Antibody Fv mutations against an Orbiliaceae inhibitor I9 domain

This site asked a binder to handle several kinds of chemistry at once: a loop bearing hydrophobic side chains, nearby acidic residues, and a largely polar C-terminal stretch. Covering such a surface means burying nonpolar groups while finding partners for polar ones that lose their water. The target was an inhibitor I9 domain-containing protein from Orbiliaceae, possibly only one domain of it, and the binder was an antibody Fv. All structures and effects on binding came from calculation, and none was measured.

Target sequence: MPTTYIITVKDGENKEEVKQHVIDSGAKITHDYTLIHAFAAEFPDDAVTTFQDHPKVSAWEKDQEVKTQVN

Starting design: VH: EVQLQESGAELVRPGTSVKMSCKAAGYTSRYYLIGWVKQRPGHGLEWIGDIIMVNLKANYNEKFKGKATLTADTSSSTAYMQLSSLTSEDSALYYCARAPLFTDGVFDYWGQGTLVTVSA VL: DIVMTQSPASLSASVGETVTITCRASENIDDKLTWYQQKQGKSPQLLVYNADNLAEGVPSRFSGSGSGTQFSLKINSLQPEDFGSYYCQHYENFRSTFGTGTKLEIK

Predicted starting complex, target first:
Amino acid sequence: MPTTYIITVKDGENKEEVKQHVIDSGAKITHDYTLIHAFAAEFPDDAVTTFQDHPKVSAWEKDQEVKTQVN
Amino acid sequence: EVQLQESGAELVRPGTSVKMSCKAAGYTSRYYLIGWVKQRPGHGLEWIGDIIMVNLKANYNEKFKGKATLTADTSSSTAYMQLSSLTSEDSALYYCARAPLFTDGVFDYWGQGTLVTVSA
Amino acid sequence: DIVMTQSPASLSASVGETVTITCRASENIDDKLTWYQQKQGKSPQLLVYNADNLAEGVPSRFSGSGSGTQFSLKINSLQPEDFGSYYCQHYENFRSTFGTGTKLEIK
């Protein structure tokens, strides 16, 4: 089962460059946040460790199911 | 279920400060903001500002800079608004509301409001 | 700053009627417009987001439309619970403005 992660890019680093690296590794961008320096990406199973040490990423964490009135 | 619980009504004197709270219950993600909205009779709804819970960054309506200070405690999922140097113009009902960050500012859940009465 | 102007400011209608209220933005806001309903003595509640998407649980008699600077909220076959105030809102790039409001009263 694919897993979605929220990836926070370090201040001063280029978010679009990091997004492209994530795409090149086989993930799909599912959301590009406008209010924080981050994006969400869906990774294939077993991809969780391939990006943990990216030098321009300050944090990444598993996206959790969100209860909302917005679809 | 998602609920926003605001602190109780305040009766305060001019020139003082008041701090109100907004606790987000039933939601574990930090990827949301809490917005604050003022409502006076005859004035509709007025956006004060918001605070992003994942990074604690506050954004303000220019009109409320210097009047309102937004903070939060992520461990308790509670946002706070302090109003300073109170005048009768600050007497109002104050709402908090949540917006998931992926919605870009759509307030999907609202608190019940905190009534502030500034009386000499 | 973007100014959001609603019309009419107030409206009287009977149960079963169809009404339309409008919201005008002072500059292009694409589809970044939200509608809220506020019943007397209650908190606002989300109705429509991104101009034309109904929030979960909102009856299908509500519909939103428009883009750019002109937006409408239509309520088909008014019910007793639909009376109250309606607000549009724009949120973009850490800034937000609410519309001036429309009060819908029972005739």

Numbering is sequential along each chain and follows no antibody scheme. Binder residues carry VH or VL, and residues without a prefix belong to the target. Each mutant was made from and compared with the reference, the best design up to that point, beginning with the starting design.

The first mutant was VH I52T + VH F102Y. The CDR-H2 isoleucine had rested against L35 and I36, and the CDR-H3 phenylalanine against H31. The pair was predicted to bind worse and was dropped. The tyrosine met H31 and Y33 and hydrogen-bonded to the V70 backbone, but the threonine only grazed I36, and VH D104 fitted less closely against T34. Lost hydrophobic cover may have outweighed the new bond.

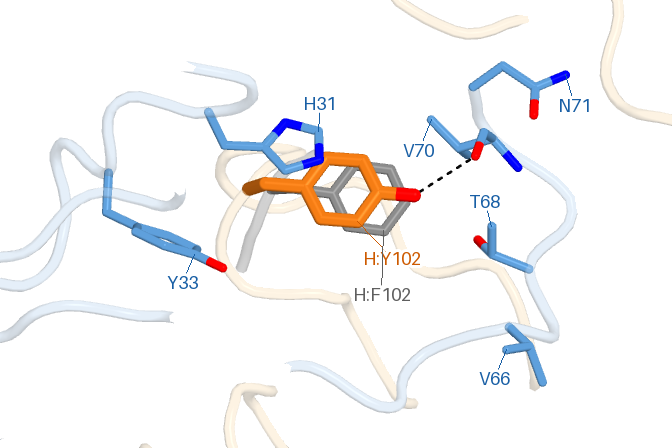
VH F102Y near target H31, Y33 and V70, with the old side chain gray, the new one orange and target residues blue. Throughout, dashed lines are the polar contacts of just the one model drawn; the description keeps to bonds found in a majority of the models.

VH Y31G + VH Y109T replaced two tyrosines. VH Y31, in CDR-H1, had lain across I6, I36 and E61 and hydrogen-bonded to E61, while VH Y109, in CDR-H3, had touched Q69. The calculation strongly disfavored this mutant. No reliable bound arrangement emerged. Removing a ring that spanned nonpolar and acidic residues was a plausible cause, although the mutations were not separated.

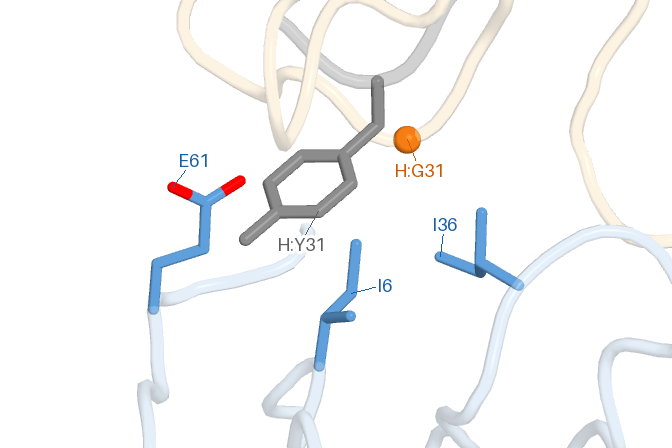
VH Y31G beside target I6, I36 and E61.

VH D104G changed a CDR-H3 aspartate that had sat against T34 and hydrogen-bonded to it. It was predicted to be severely damaging. The model could not place the antibody with confidence. Glycine cannot make the side-chain bond, and its flexibility may also have unsettled the loop.

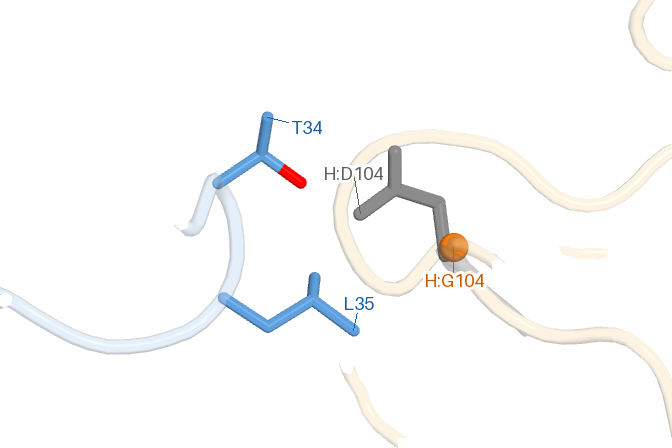
VH D104G, overlaid on the earlier design's pose, with target T34 and L35.

VH Y31F + VL N93D took the hydroxyl from the tyrosine that met I6, I36 and E61, and charged a CDR-L3 position with no consistent target contact. By the model, this mutant was far less likely to bind. Its position on the target was uncertain. Loss of the hydrogen bond to E61 could have been responsible, but so could the added charge.

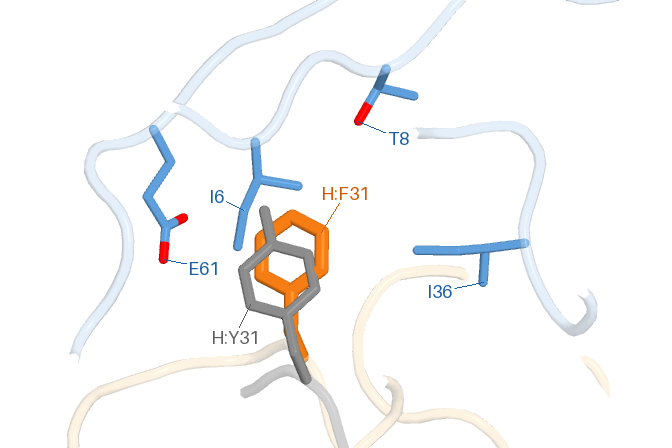
VH Y31F with target I6, T8, I36 and E61.

VH Y27I + VH F102K altered a CDR-H1 tyrosine with no lasting target contact and the phenylalanine beside H31. The combination was predicted to be advantageous and became the reference. VH I27 found no stable partner, whereas the lysine lay along H31 and Y33 and formed a salt bridge with D63. Lysine probably suited this spot because its carbon chain can rest on rings while its charged tip reaches an acid. Elsewhere, VH D108 gained a hydrogen bond to the Q69 backbone, and VH T28 lost one to Q64.

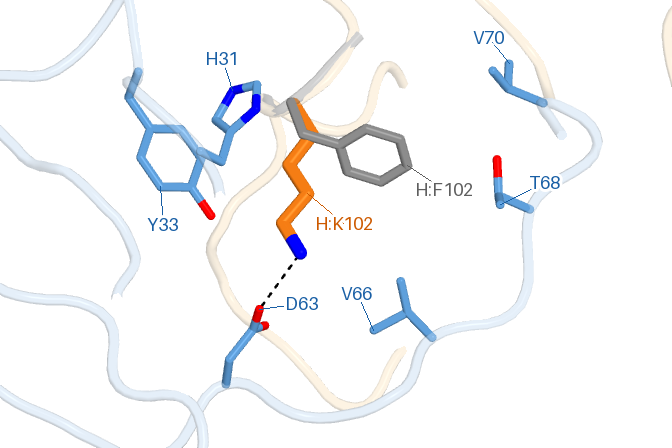
VH F102K among target H31, Y33 and D63.

VH K102Y + VH D104N exchanged that lysine, with its contacts to H31, Y33 and D63, and the aspartate bonded to T34. The calculation disfavored the pair. The tyrosine touched H31, Y33 and V70 and bonded to the V70 backbone, the asparagine bonded to both side chain and backbone of T34, and VH S29 reached E65. These additions may have failed to repay the lost salt bridge, though removing the aspartate's charge could also have mattered.

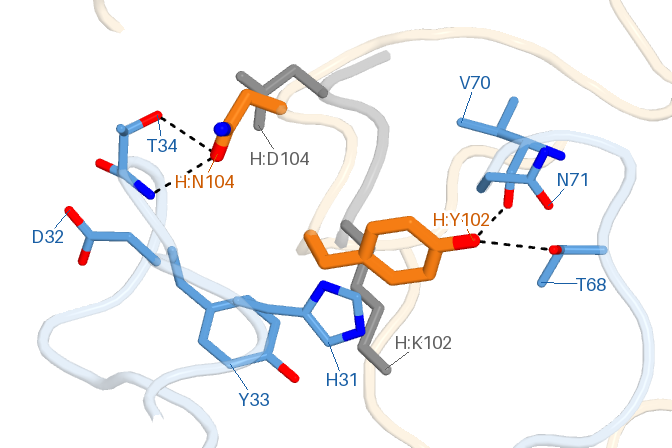
VH K102Y + VH D104N with target H31, Y33, T34 and V70.

VH I27Y restored the original tyrosine where isoleucine had made no persistent contact. The reversal was predicted to be neutral, and the reference kept VH I27. The tyrosine did not engage the target either. Because this mutant differed from the start only by VH F102K, it pointed to the lysine as the source of the earlier gain.

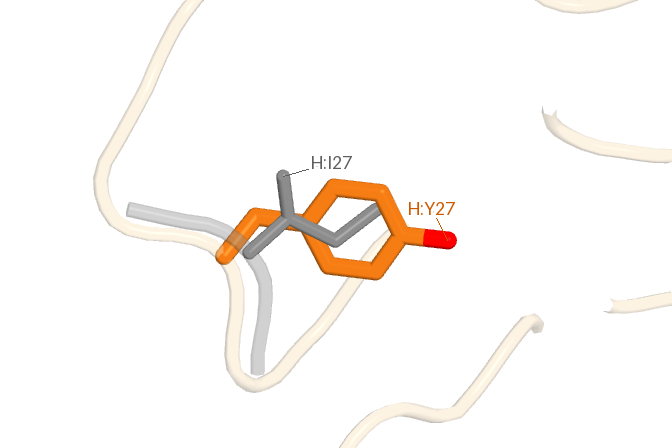
VH I27Y, with no target residue near enough to draw.

VH P100D replaced a CDR-H3 proline that had only brushed T68. This mutant was predicted to bind better and was carried forward as the reference. The aspartate settled against T68, while VH D108 lost its hydrogen bond to that residue. This exchange did not clearly explain the gain; releasing the backbone from proline's constraint may have helped the loop fit.

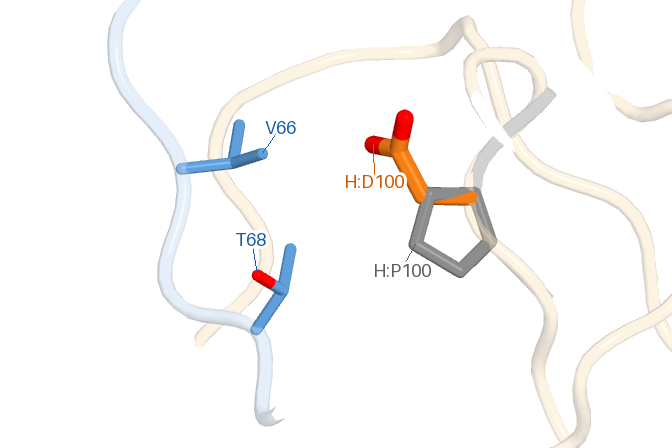
VH P100D next to target V66 and T68.

VH Y31T put a short, branched side chain in place of the ring spanning I6, I36 and E61. The mutation was predicted to be highly deleterious. Threonine retained only the I6 contact, and at T68 the VH D108 bond returned as VH D100 lost its hold. Despite having a hydroxyl, threonine was probably too short to reach E61 or cover I36.

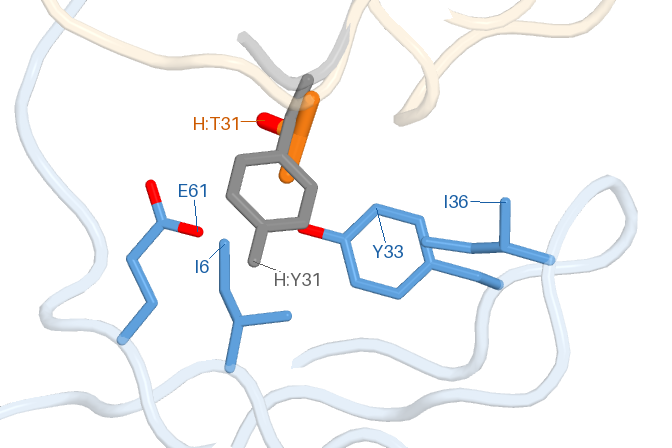
VH Y31T with target I6, Y33, I36 and E61.

VH K102L + VH D108R changed the lysine paired with D63 and a CDR-H3 aspartate that had held Q69 through close contact and hydrogen bonds. Predicted binding was much worse. Leucine still met H31 and Y33 but could form no salt bridge, and arginine found no steady partner. The antibody shifted, losing the VH R98 bond to the K67 backbone and the contacts of VH D100 with T68 and VH Y109 with Q69. Either the lost ion pair or the charge reversal could have driven this.

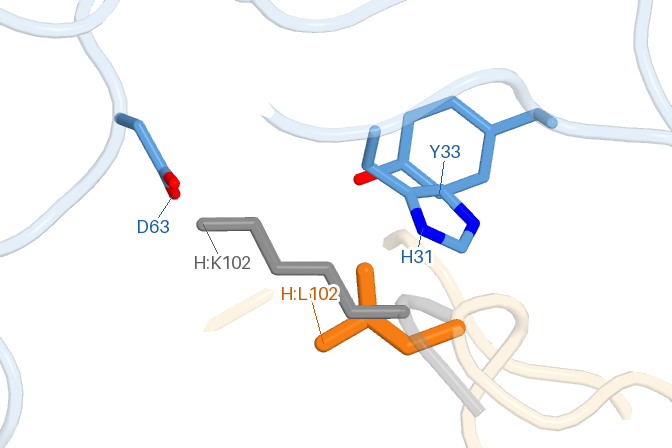
VH K102L beside target H31, Y33 and D63.

VH L101I + VL Y49D involved a CDR-H3 leucine nestled against Y33, L35 and I36, and a framework tyrosine that had covered V70 and bonded to the N71 backbone. The model made this mutant much less likely to bind. Isoleucine kept the leucine's partners, but the aspartate did not engage the target. Links from VH R98, VH D100 and the VH D108 backbone to K67, T68 and Q69 also disappeared, suggesting a looser grip on the C-terminal stretch.

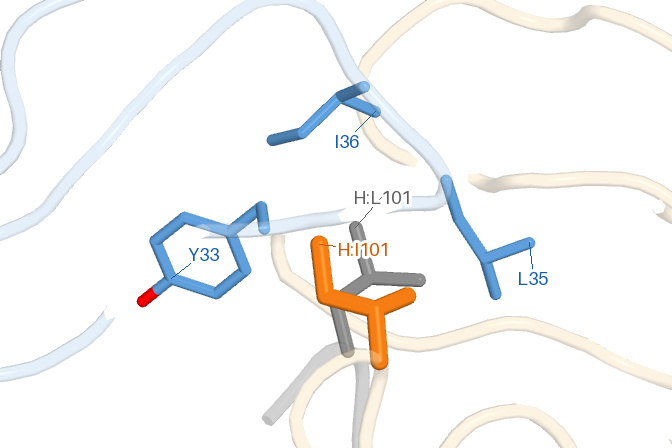
VH L101I, from the double mutant, with target Y33, L35 and I36.

VH L101I was then made alone, again replacing the leucine against Y33, L35 and I36. It was strongly disfavored by the calculation. Here isoleucine missed I36, and VH D100 lost its contact with T68, although VH T28 bonded to the E65 backbone and VH D108 to T68. Since isoleucine had reached I36 in the double mutant, the shared problem may have been its shape, with a branch close to the backbone. The separate cost of VL Y49D remained unknown.

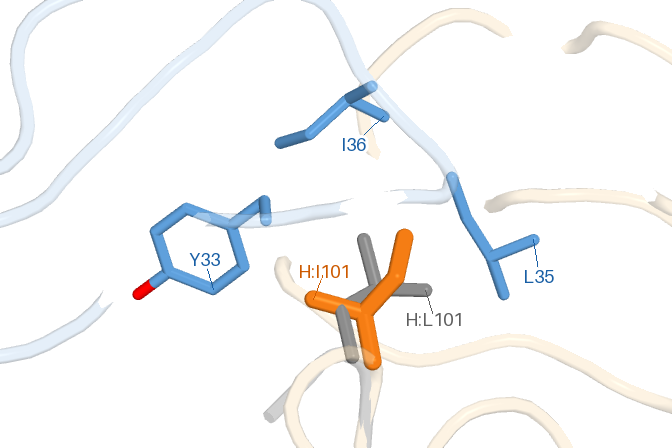
VH L101I alone, with target Y33, L35 and I36.

VH D104Y + VH Y109T substituted the aspartate bonded to T34 and the tyrosine lying against Q69. Together they were predicted to be very damaging. The new tyrosine touched T34 without a hydrogen bond, and the threonine lost Q69. Links from VH R98, VH D100 and the VH D108 backbone to the C-terminal stretch vanished too. Both positions plausibly contributed, in unknown proportions.

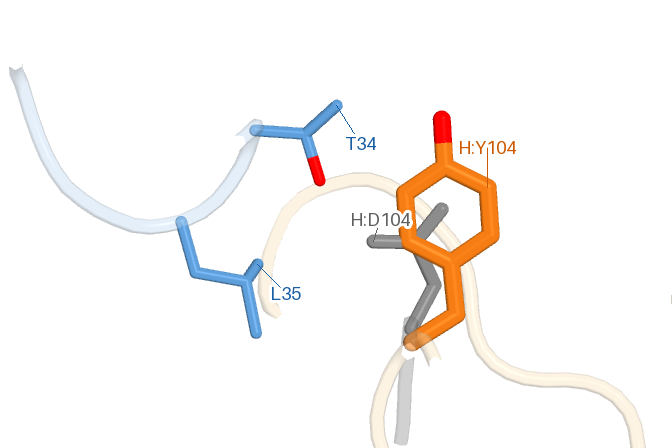
VH D104Y near target T34 and L35.

VH Y31R introduced a positive charge where tyrosine had covered I6 and I36 and bonded to E61. The mutant was predicted to bind far worse. Arginine touched I6 and formed salt bridges with E61 and D63, but it gave up I36, and VH R30 lost its own bridge to E61. It probably competed for acids that already had partners while sacrificing nonpolar contact.

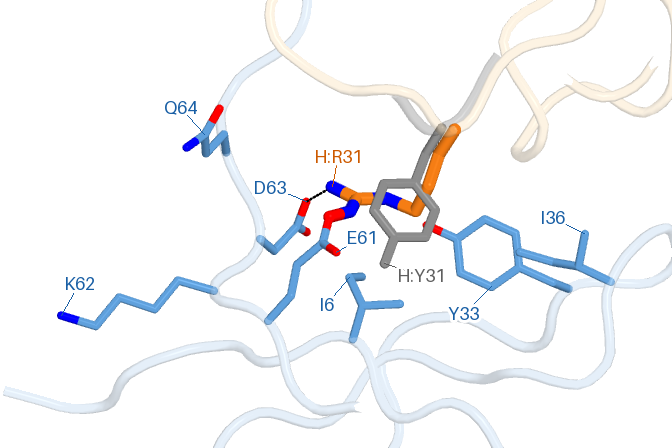
VH Y31R among target I6, I36, E61 and D63.

VL F94A trimmed a CDR-L3 ring that had leaned on L35. This was predicted to be tolerated, with no clear change, so the reference stood. Alanine scarcely reached L35, but VH I52, VH L101 and VL Y91 also covered that residue, perhaps making the ring dispensable. VH T28 and VH D108 gained bonds to the E65 backbone and T68, respectively, while VH D100 lost its contact with T68.

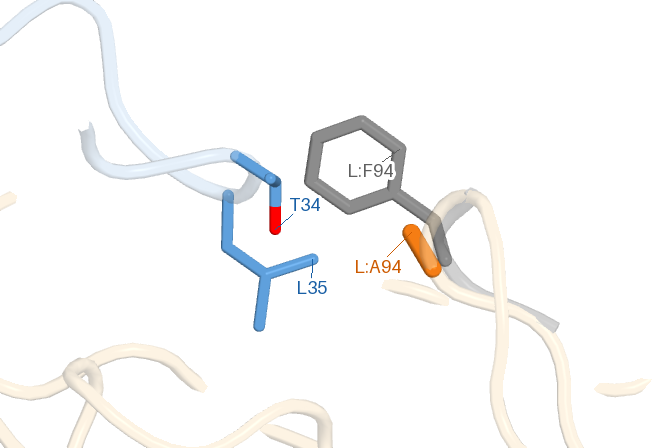
VL F94A beside target T34 and L35.

The best design overall carried VH Y27I + VH P100D + VH F102K. It was predicted to bind far better than the start, with moderate confidence in the modelled interface.

Final design: VH: EVQLQESGAELVRPGTSVKMSCKAAGITSRYYLIGWVKQRPGHGLEWIGDIIMVNLKANYNEKFKGKATLTADTSSSTAYMQLSSLTSEDSALYYCARADLKTDGVFDYWGQGTLVTVSA VL: DIVMTQSPASLSASVGETVTITCRASENIDDKLTWYQQKQGKSPQLLVYNADNLAEGVPSRFSGSGSGTQFSLKINSLQPEDFGSYYCQHYENFRSTFGTGTKLEIK

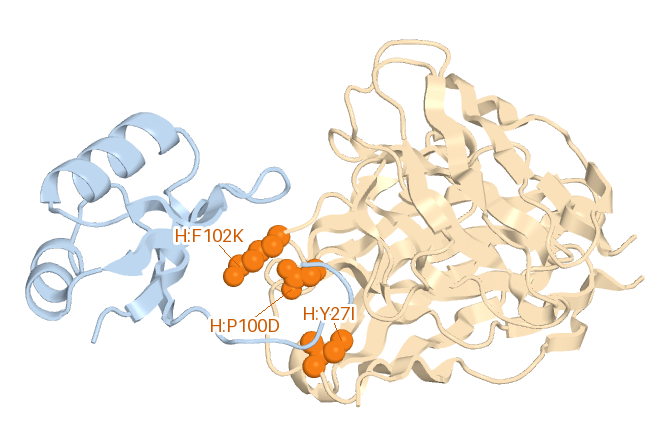
The final complex, with the target pale blue, the binder pale orange and side chains that differ from the start as orange spheres.

For this target, the predictions favored tyrosine at VH 31, covering I6 and I36 while bonding to E61, and leucine at VH 101, fitted against Y33, L35 and I36. They preferred lysine at VH 102 to reach D63, aspartate over proline at VH 100, and aspartate at VH 104 to bond with T34. Evidence from paired mutations alone supported keeping hydrophobic VH I52 against L35 and I36, and VH D108, VH Y109 and VL Y49 along the C-terminal stretch. VH 27 and VL 94 accepted the substitutions tried. The calculations argued against a short or positive side chain at VH 31, isoleucine at VH 101 and glycine at VH 104, and against adding polar contacts at the expense of existing hydrophobic cover or salt bridges.